Client: The target is a DUF1902 domain-containing protein from Candidatus Zambryskibacteria, possibly just one domain of it: MKNIIHFSVSKEGKFYIASAINFAIITQARTLDDLAKNIQEAVEVHFHGENIKELGFSPKPSILANIELPAHV

The starting binder is an antibody Fv: VH: EVQLVESGGSVVQPGRALRLSCAASGITISKGNSYWVRQAPGKGLEWLGYIIGDEDDTYYADSVKGRFTISRDNSKNTLYLQMNSLRIEDTAVYYCAKNKNDVPIITLDGAVWGQGTTVTVSS VL: QSVLTQPRSVSGSPGQSVTISCTGTSSVIGDHNYVSWYQQHPGKAPKFMIYDVSRRASGVPDRFSGSKSGNTASLIISGLQAEDEADYYCSSWVSPSSYVFGGGTQLTVL

Predicted structure:
């Protein structure tokens, strides 16, 4: 049973863009706080109803978002 | 019922301007992302760009960047496409589309589409 | 040329199966499950059929299915019916801010 939906996060201009690795779920926000909210809502909308169980996921999967940040060393 | 209705398509000469409208009902234009897509006669679909409902920022395909502007009027629940410096290759059916939810989703998956409005650019 | 390549046309007889291909790169198709399929009858807006490579949109008959192998996505239509005669477009996300359609495939039911 799968408990984690994976997102990759990048920044393009003034937006953070989050894209799921295995699903066509792509959303954006100006701040990471708003991005986290948008990711949760986008996942809910994408899997509306019962279809996430058909994909082998638990009813309330966690979301893991990987954010690549530049290091200024 | 969610519905999008495009209007404003006409026959115009090259170099002229035209504004298309997309009136929404059963869904709120001020939230989520809204899109414009066109289809030239006998050709495929081309995504033109979108407007972010919560932030008013716009993004455009390279083919129209600098000539087309996407905007909205939230009081009229209406999306607009302002087309300037029209060229013969801009001849197409123009569709608006919007995801049913209020989340800013970048893809057209599950979007409601309008019926299209036809723009013809000819001498 | 479109980033997503489809055959110009395919044909089949009623009751047969046909496959419509959509080929791109690893970054557009192979590495992700972003492929969607649209059906368009003449004079109509595109109809959303398949997403996440293989998931049917609400109300789409079971005879429509999708799959992917490597950099090629496929729309499979089994039990062809006359009303399936239409243009079919694949689509995919190209970059965080860019969505692209394939060039389209005309399906003829003979």
């Amino acid at each position: 049973m799968k408990n984690i939906i994976h997102f990759s996060v990048s920044k393009e201009g003034k937006f953070y863009i989050a894209s799921a690795i295995n699903f066509a779920i792509i959303t954006q926000a100006r701040t990471l706080d708003d991005l986290a909210k948008n990711i949760q809502e986008a996942v809910e909308v994408h899997f509306h109803g019962e279809n996430i169980k058909e994909l082998g996921f638990s009813p309330k999967p966690s979301i893991l978002a990987n954010i690549e940040l530049p290091a200024h060393v | 019922e969610v519905q999008l209705v495009e209007s404003g398509g006409s026959v115009v000469q090259p170099g002229r301007a035209l504004r298309l409208s997309c009136a929404a009902s059963g869904i709120t234009i001020s939230k989520g992302n809204s899109y414009w897509v066109r289809q030239a006669p006998g050709k495929g679909l081309e995504w033109l760009g979108y407007i972010i409902g919560d932030e008013d920022d716009t993004y455009y395909a390279d083919s129209v960047k600098g000539r087309f502007t996407i905007s909205r009027d939230n009081s009229k629940n209406t999306l607009y496409l302002q087309m300037n410096s029209l060229r013969i290759e801009d001849t197409a059916v123009y569709y608006c589309a919007k995801n049913k939810n209020d989340v800013p989703i970048i893809t057209l998956d599950g979007a409601v589409w309008g019926q299209g409005t036809t723009v013809t650019v000819s001498s | 040329q479109s980033v997503l390549t489809q055959p110009r046309s395919v044909s089949g007889s009623p009751g047969q199966s046909v496959t419509i291909s959509c080929t791109g790169t690893s970054s557009v198709i192979g590495d992700h499950n972003y492929v969607s399929w649209y059906q368009q009858h003449p004079g109509k807006a595109p109809k959303f059929m398949i997403y996440d490579v293989s998931r049917r949109a609400s109300g789409v008959p079971d005879r429509f299915s999708g799959s992917k192998s490597g950099n090629t996505a496929s729309l499979i239509i089994s039990g062809l019916q006359a009303e399936d005669e239409a243009d079919y477009y694949c689509s995919s996300w190209v970059s965080p801010s860019s969505y692209v359609f394939g060039g389209g495939t005309q399906l003829t039911v003979l």

How does it sit?

Consultant: Nothing here has been made or tested, so all structures and binding effects are predictions. H: and L: mark the binder's heavy and light chains, each numbered sequentially, and unprefixed residues are the target's.

CDR-H3 lies between a target strand and a helix, pairing backbone to backbone with Ile26 and touching helical Glu41, Ala42 and Val45. CDR-H2 covers Phe15 and forms salt bridges with Lys14 and Arg30. The light chain meets the stretch from Ala20 to Ala24, along with His46, Glu12 and Ile17. Each mutant is compared with the parent, the best design up to that point.

Client: H:Val103, in CDR-H3, rests against Glu41 and Ala42. In what direction, if any, would H:V103A move predicted binding?

Consultant: No direction; it stays about where it is. Alanine touches Glu41 and Val45, and neighbouring H:Pro104 picks up Glu41. The loop seems able to settle against the helix without valine's branches. The parent keeps valine.

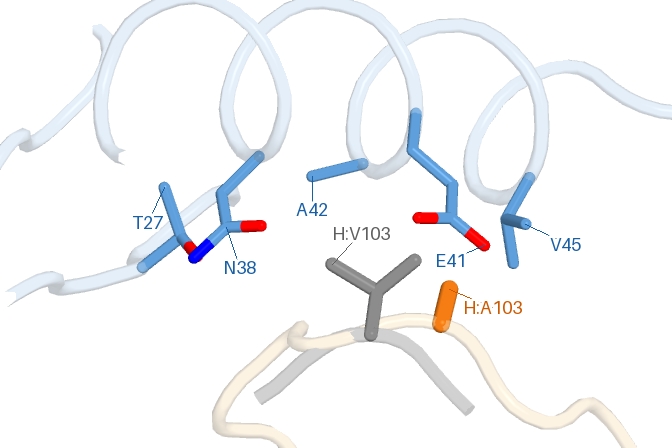
H:V103A near Glu41, Ala42 and Val45, with the old side chain gray, the new one orange and target residues blue. Each close-up shows one of several predicted models, with close polar atoms joined by dashes; only those that persist from model to model count as bonds in the text.

Client: L:Tyr34, in CDR-L1, hydrogen-bonds to the Ala20 backbone and lies against Phe23 and Ala24. What's the verdict on L:Y34E?

Consultant: Unfavourable, with weaker predicted binding, so tyrosine stays. No reliable pose emerges, which leaves the new contacts unknown. Glutamate probably fails to replace the ring's nonpolar surface, and when charged it cannot donate a hydrogen bond as the hydroxyl can.

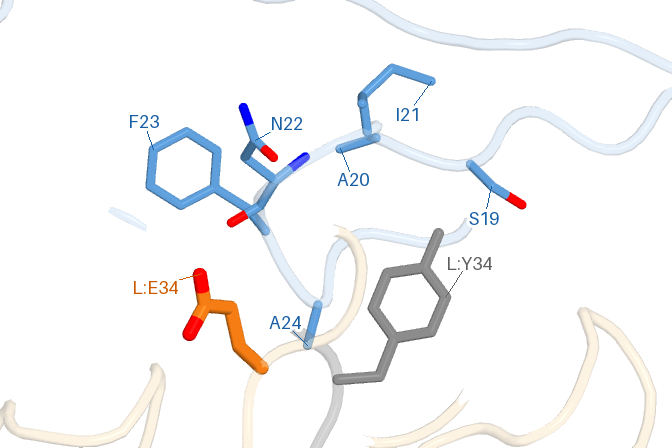
L:Y34E beside Ala20, Phe23 and Ala24.

Client: L:Asp52, in CDR-L2, touches Phe23 and hydrogen-bonds to His46 and the Ala24 backbone. Give a verdict on L:D52W: tighter, looser, or same binding?

Consultant: Looser, in the prediction, and aspartate is retained. The mutant's placement is too uncertain to read contacts from. A bulky indole plausibly crowds a spot where a small carboxylate links the target's loop and helix.

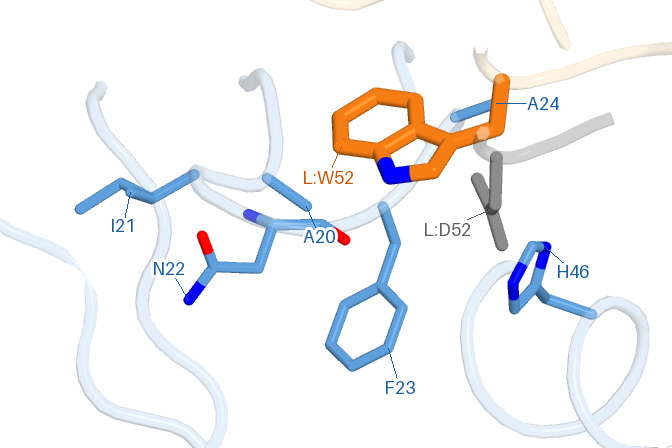
L:D52W among Phe23, Ala24 and His46.

Client: H:Gly110, in CDR-H3, has no consistent contact with the target. Which way, if any, would H:G110K move binding?

Consultant: Upward, by the prediction, and this mutant becomes the parent. Lysine just brushes Val45, His46 and Glu50, while H:Val103 gains contact with Val45. A positive charge near Glu50 may help, or replacing glycine may steady the loop, but such light contacts don't settle the cause.

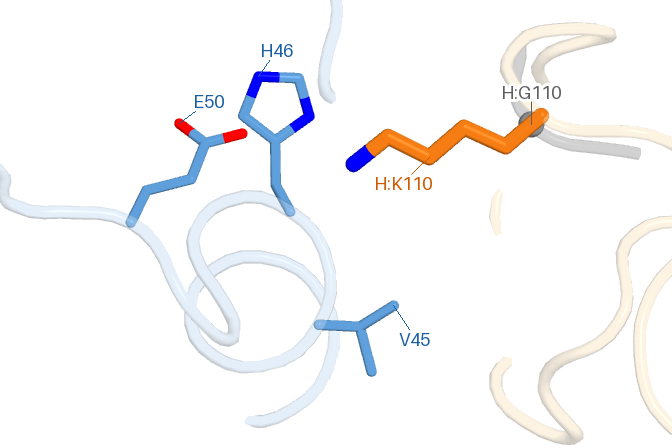
H:G110K with Val45, His46 and Glu50.

Client: H:Glu55, in CDR-H2, lies against Arg30 and forms a salt bridge with it. What's the verdict on H:E55G?

Consultant: Neutral. Predicted binding is essentially unchanged, and glutamate stays. Glycine only grazes Arg30, so the bridge is gone at little apparent cost. Exposed ion pairs often add little, because water solvates the separated charges well.

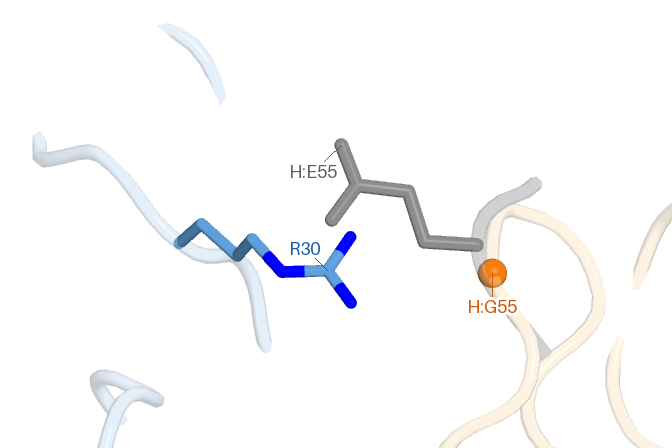
H:E55G next to Arg30.

Client: H:Ile105, in CDR-H3, sits on Ala42 and Val45. Is H:I105M tighter, looser, or the same?

Consultant: About the same, as modelled. Methionine covers those same residues, which suggests that this helix face accepts either a branched or a flexible hydrophobic side chain. The parent keeps isoleucine.

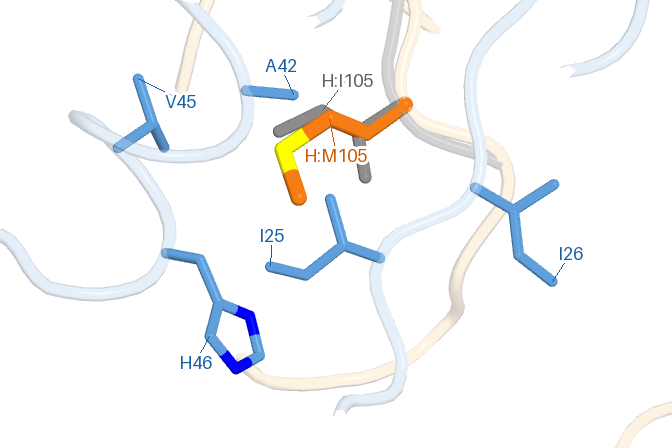
H:I105M against Ala42 and Val45.

Client: H:Asp57, in CDR-H2, touches Phe15 and pairs with the charge of Arg30. In what direction would H:D57Y move binding?

Consultant: Neither; predicted binding stays roughly level, and aspartate remains. Tyrosine keeps the Phe15 contact and gives up the salt bridge. Either the ring makes up for the loss or the bridge contributes little.

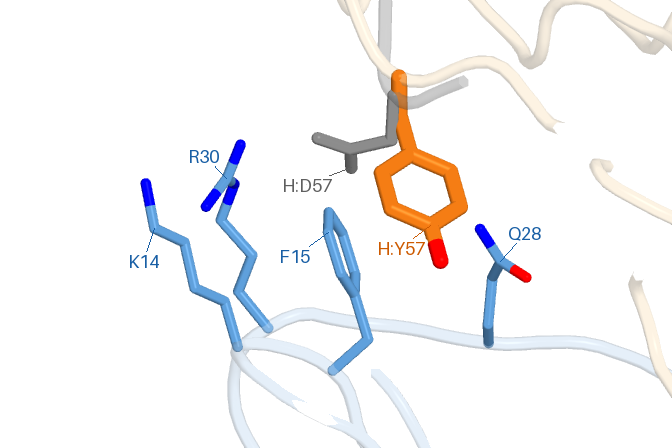
H:D57Y near Phe15 and Arg30.

Client: L:Tyr51, a framework residue, leans on His46 and hydrogen-bonds to Glu50. What's the verdict on L:Y51V?

Consultant: Neutral, with little predicted change, so it isn't adopted. Valine scarcely reaches Ala24 and His46, but L:Arg55 gains hydrogen bonds to the side chain and backbone of His46. That neighbour may compensate for the missing tyrosine.

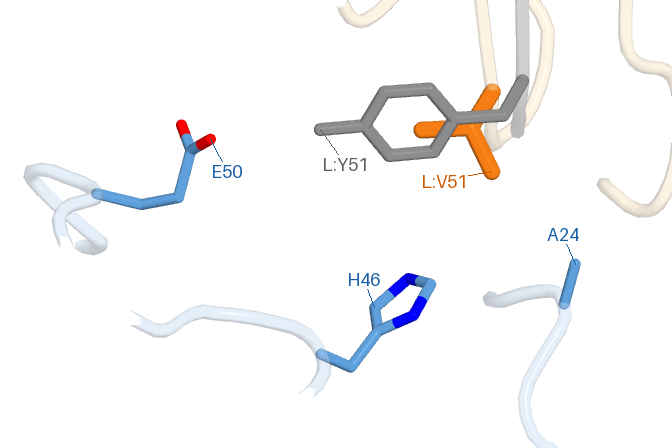
L:Y51V with Ala24, His46 and Glu50.

Client: Take the same tyrosine, with its His46 and Glu50 contacts. Tighter, looser, or the same for L:Y51R?

Consultant: Much the same, in the prediction. Arginine lies against His46, hydrogen-bonds to its backbone and forms a salt bridge with Glu50, while H:Lys110 also settles against His46. With tyrosine, valine and arginine all comparable, the position looks permissive. Tyrosine stays.

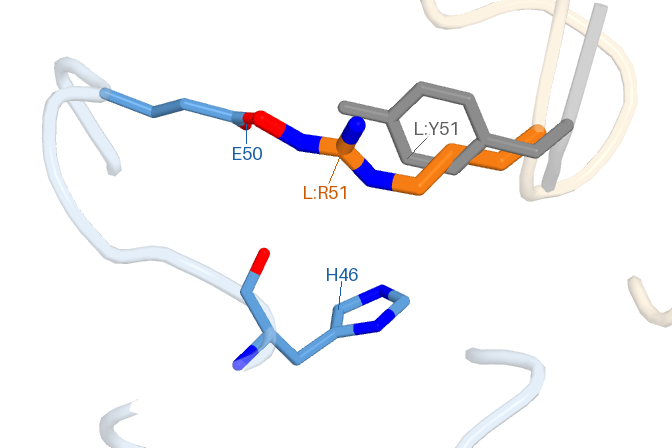
L:Y51R beside His46 and Glu50.

Client: Back to H:Asp57, on Phe15 and bridging to Arg30. Where would H:D57E move binding?

Consultant: Nowhere much, as computed, and the parent stands. Glutamate touches Phe15 but loses the bridge despite keeping the charge. Elsewhere, H:Thr107 gains contact with Ala24 through Ile26, and H:Val103 loses Val45. Taken with the tyrosine result, this suggests the bridge is dispensable.

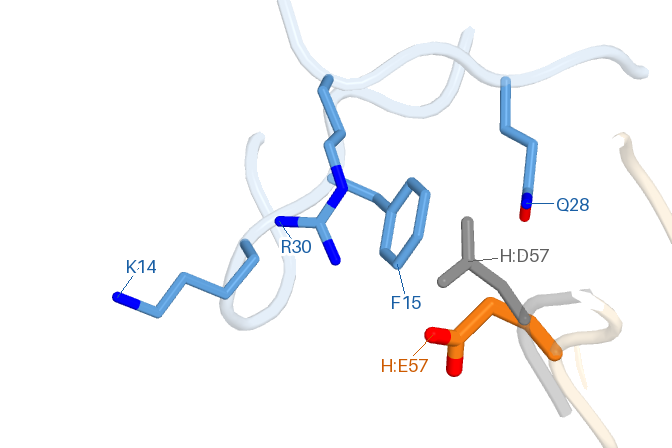
H:D57E near Phe15 and Arg30.

Client: L:Pro96, in CDR-L3, rests on Ile17. What's the verdict on L:P96K?

Consultant: Favourable: predicted binding improves, and this becomes the parent, with H:G110K carried along. Lysine keeps Ile17, lies against Glu12 and hydrogen-bonds to that residue's backbone. H:Thr107 also gains Ile26. Lysine's reach and its charge near an acidic residue may help, though no salt bridge appears, and removing proline could also relax the loop.

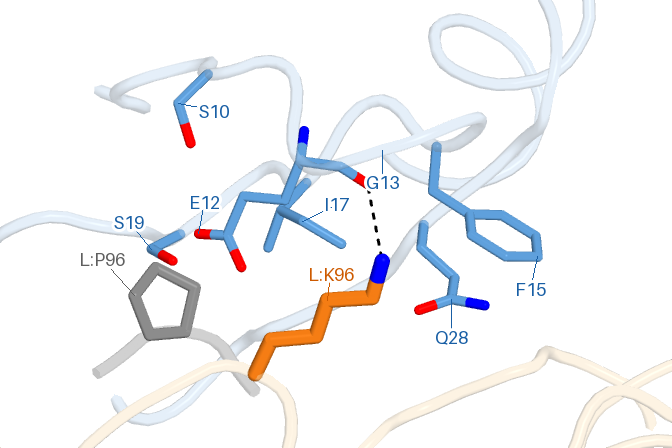
L:P96K by Glu12 and Ile17.

Client: H:Ile106, in CDR-H3, pairs with the Ile26 backbone and contacts Ile26, Thr27 and Gln28. Give a verdict on H:I106L: tighter, looser, or the same?

Consultant: Tighter, the prediction says, so leucine joins both lysines in the parent. It keeps the backbone pairing and those contacts, and reaches Ile17 too. L:Trp93 also gains Ile17, although H:Ile105 loses Val45. Leucine branches farther from the backbone than isoleucine, which probably lets it fill the nonpolar patch between Ile17 and Ile26 better.

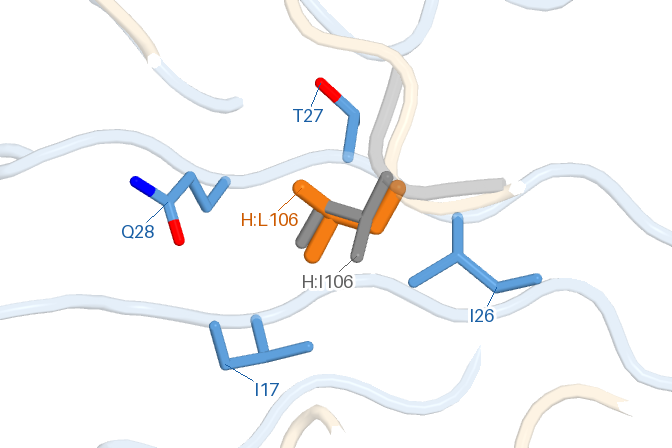
H:I106L among Ile17, Ile26, Thr27 and Gln28.

Client: H:Tyr59, in CDR-H2, lies against Phe15. In what direction, if any, would H:Y59F move binding?

Consultant: No direction; predicted binding holds about steady. Phenylalanine keeps the Phe15 contact, so the hydroxyl appears unnecessary. The parent retains tyrosine.

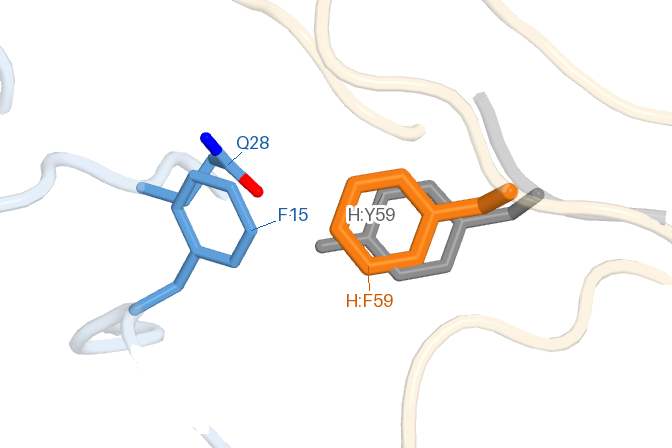
H:Y59F beside Phe15 and Gln28.

Client: H:Leu106 now touches Ile17, Ile26, Thr27 and Gln28, and pairs with the Ile26 backbone. What's the verdict on H:L106Q?

Consultant: Strongly unfavourable, with far weaker predicted binding, so leucine stays. Glutamine preserves the backbone pairing, still touches Ile26 and even hydrogen-bonds to Gln28, but it loses Ile17 and Thr27. The light chain's tryptophan, L:Trp93, also loses Ile17, while L:Tyr34 loses Ile26 and L:Arg55 loses Phe47. A polar amide likely disrupts a hydrophobic cluster shared by both chains, and the new hydrogen bond can't repay that.

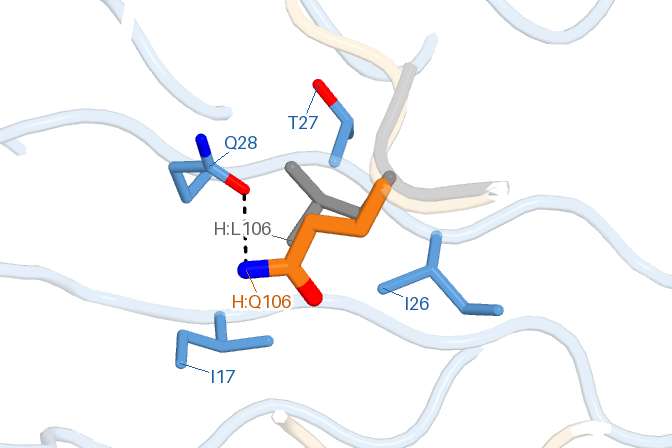
H:L106Q with Ile17, Ile26, Thr27 and Gln28.

Client: L:Ser97, in CDR-L3, only skims Glu12 and Ile17. Is L:S97E tighter, looser, or the same?

Consultant: About the same, as predicted, and serine remains. Glutamate makes no lasting target contact. It probably points into solvent, where its charge matters little.

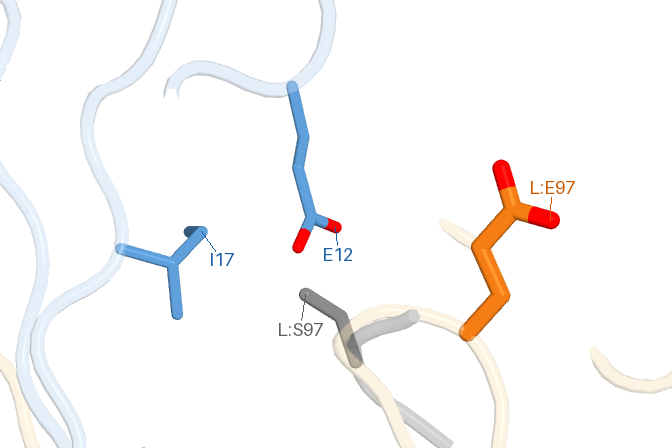
L:S97E near Glu12 and Ile17.

Client: Which design comes out best overall?

Consultant: The one carrying H:G110K, L:P96K and H:I106L: VH: EVQLVESGGSVVQPGRALRLSCAASGITISKGNSYWVRQAPGKGLEWLGYIIGDEDDTYYADSVKGRFTISRDNSKNTLYLQMNSLRIEDTAVYYCAKNKNDVPILTLDKAVWGQGTTVTVSS VL: QSVLTQPRSVSGSPGQSVTISCTGTSSVIGDHNYVSWYQQHPGKAPKFMIYDVSRRASGVPDRFSGSKSGNTASLIISGLQAEDEADYYCSSWVSKSSYVFGGGTQLTVL

Its predicted binding is far better than the starting design's, with moderate confidence in the interface. In this final model, H:Lys110 hydrogen-bonds to the His46 backbone. L:Lys96 shows no steady contact, so the explanation for its benefit remains tentative.

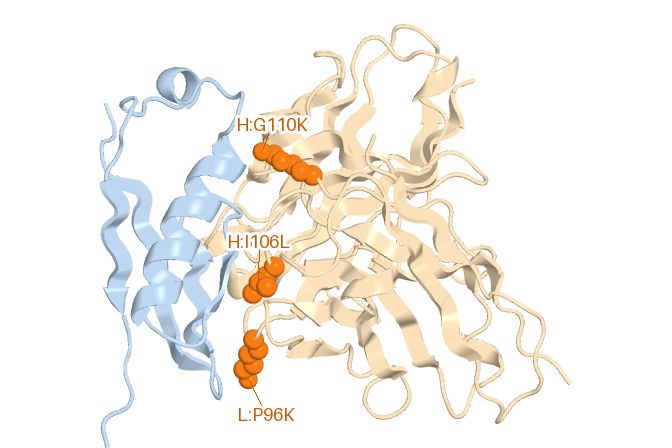
The whole final complex, with the target pale blue, the binder pale orange and side chains that differ from the start as orange spheres.

Client: So what does this target want from a binder?

Consultant: The predictions favour a hydrophobic side chain at H:106, on a backbone paired with Ile26. Leucine, which also reaches Ile17 alongside L:Trp93, does best of those tried. They favour keeping L:Tyr34, with its ring and hydroxyl on the Ala20 to Ala24 stretch, and the small, polar L:Asp52 between Ala24 and His46. Lysine is preferred over the original residues at H:110 and L:96, each near a target glutamate.

There is latitude at H:103 and H:105 among the nonpolar residues tried, and at H:55, H:57, H:59, L:51 and L:97, at least when changed singly. Individual salt bridges to Arg30 seem optional. The changes to avoid, on these predictions, are glutamate at L:34, tryptophan's bulk at L:52 and, above all, a polar side chain such as glutamine at H:106.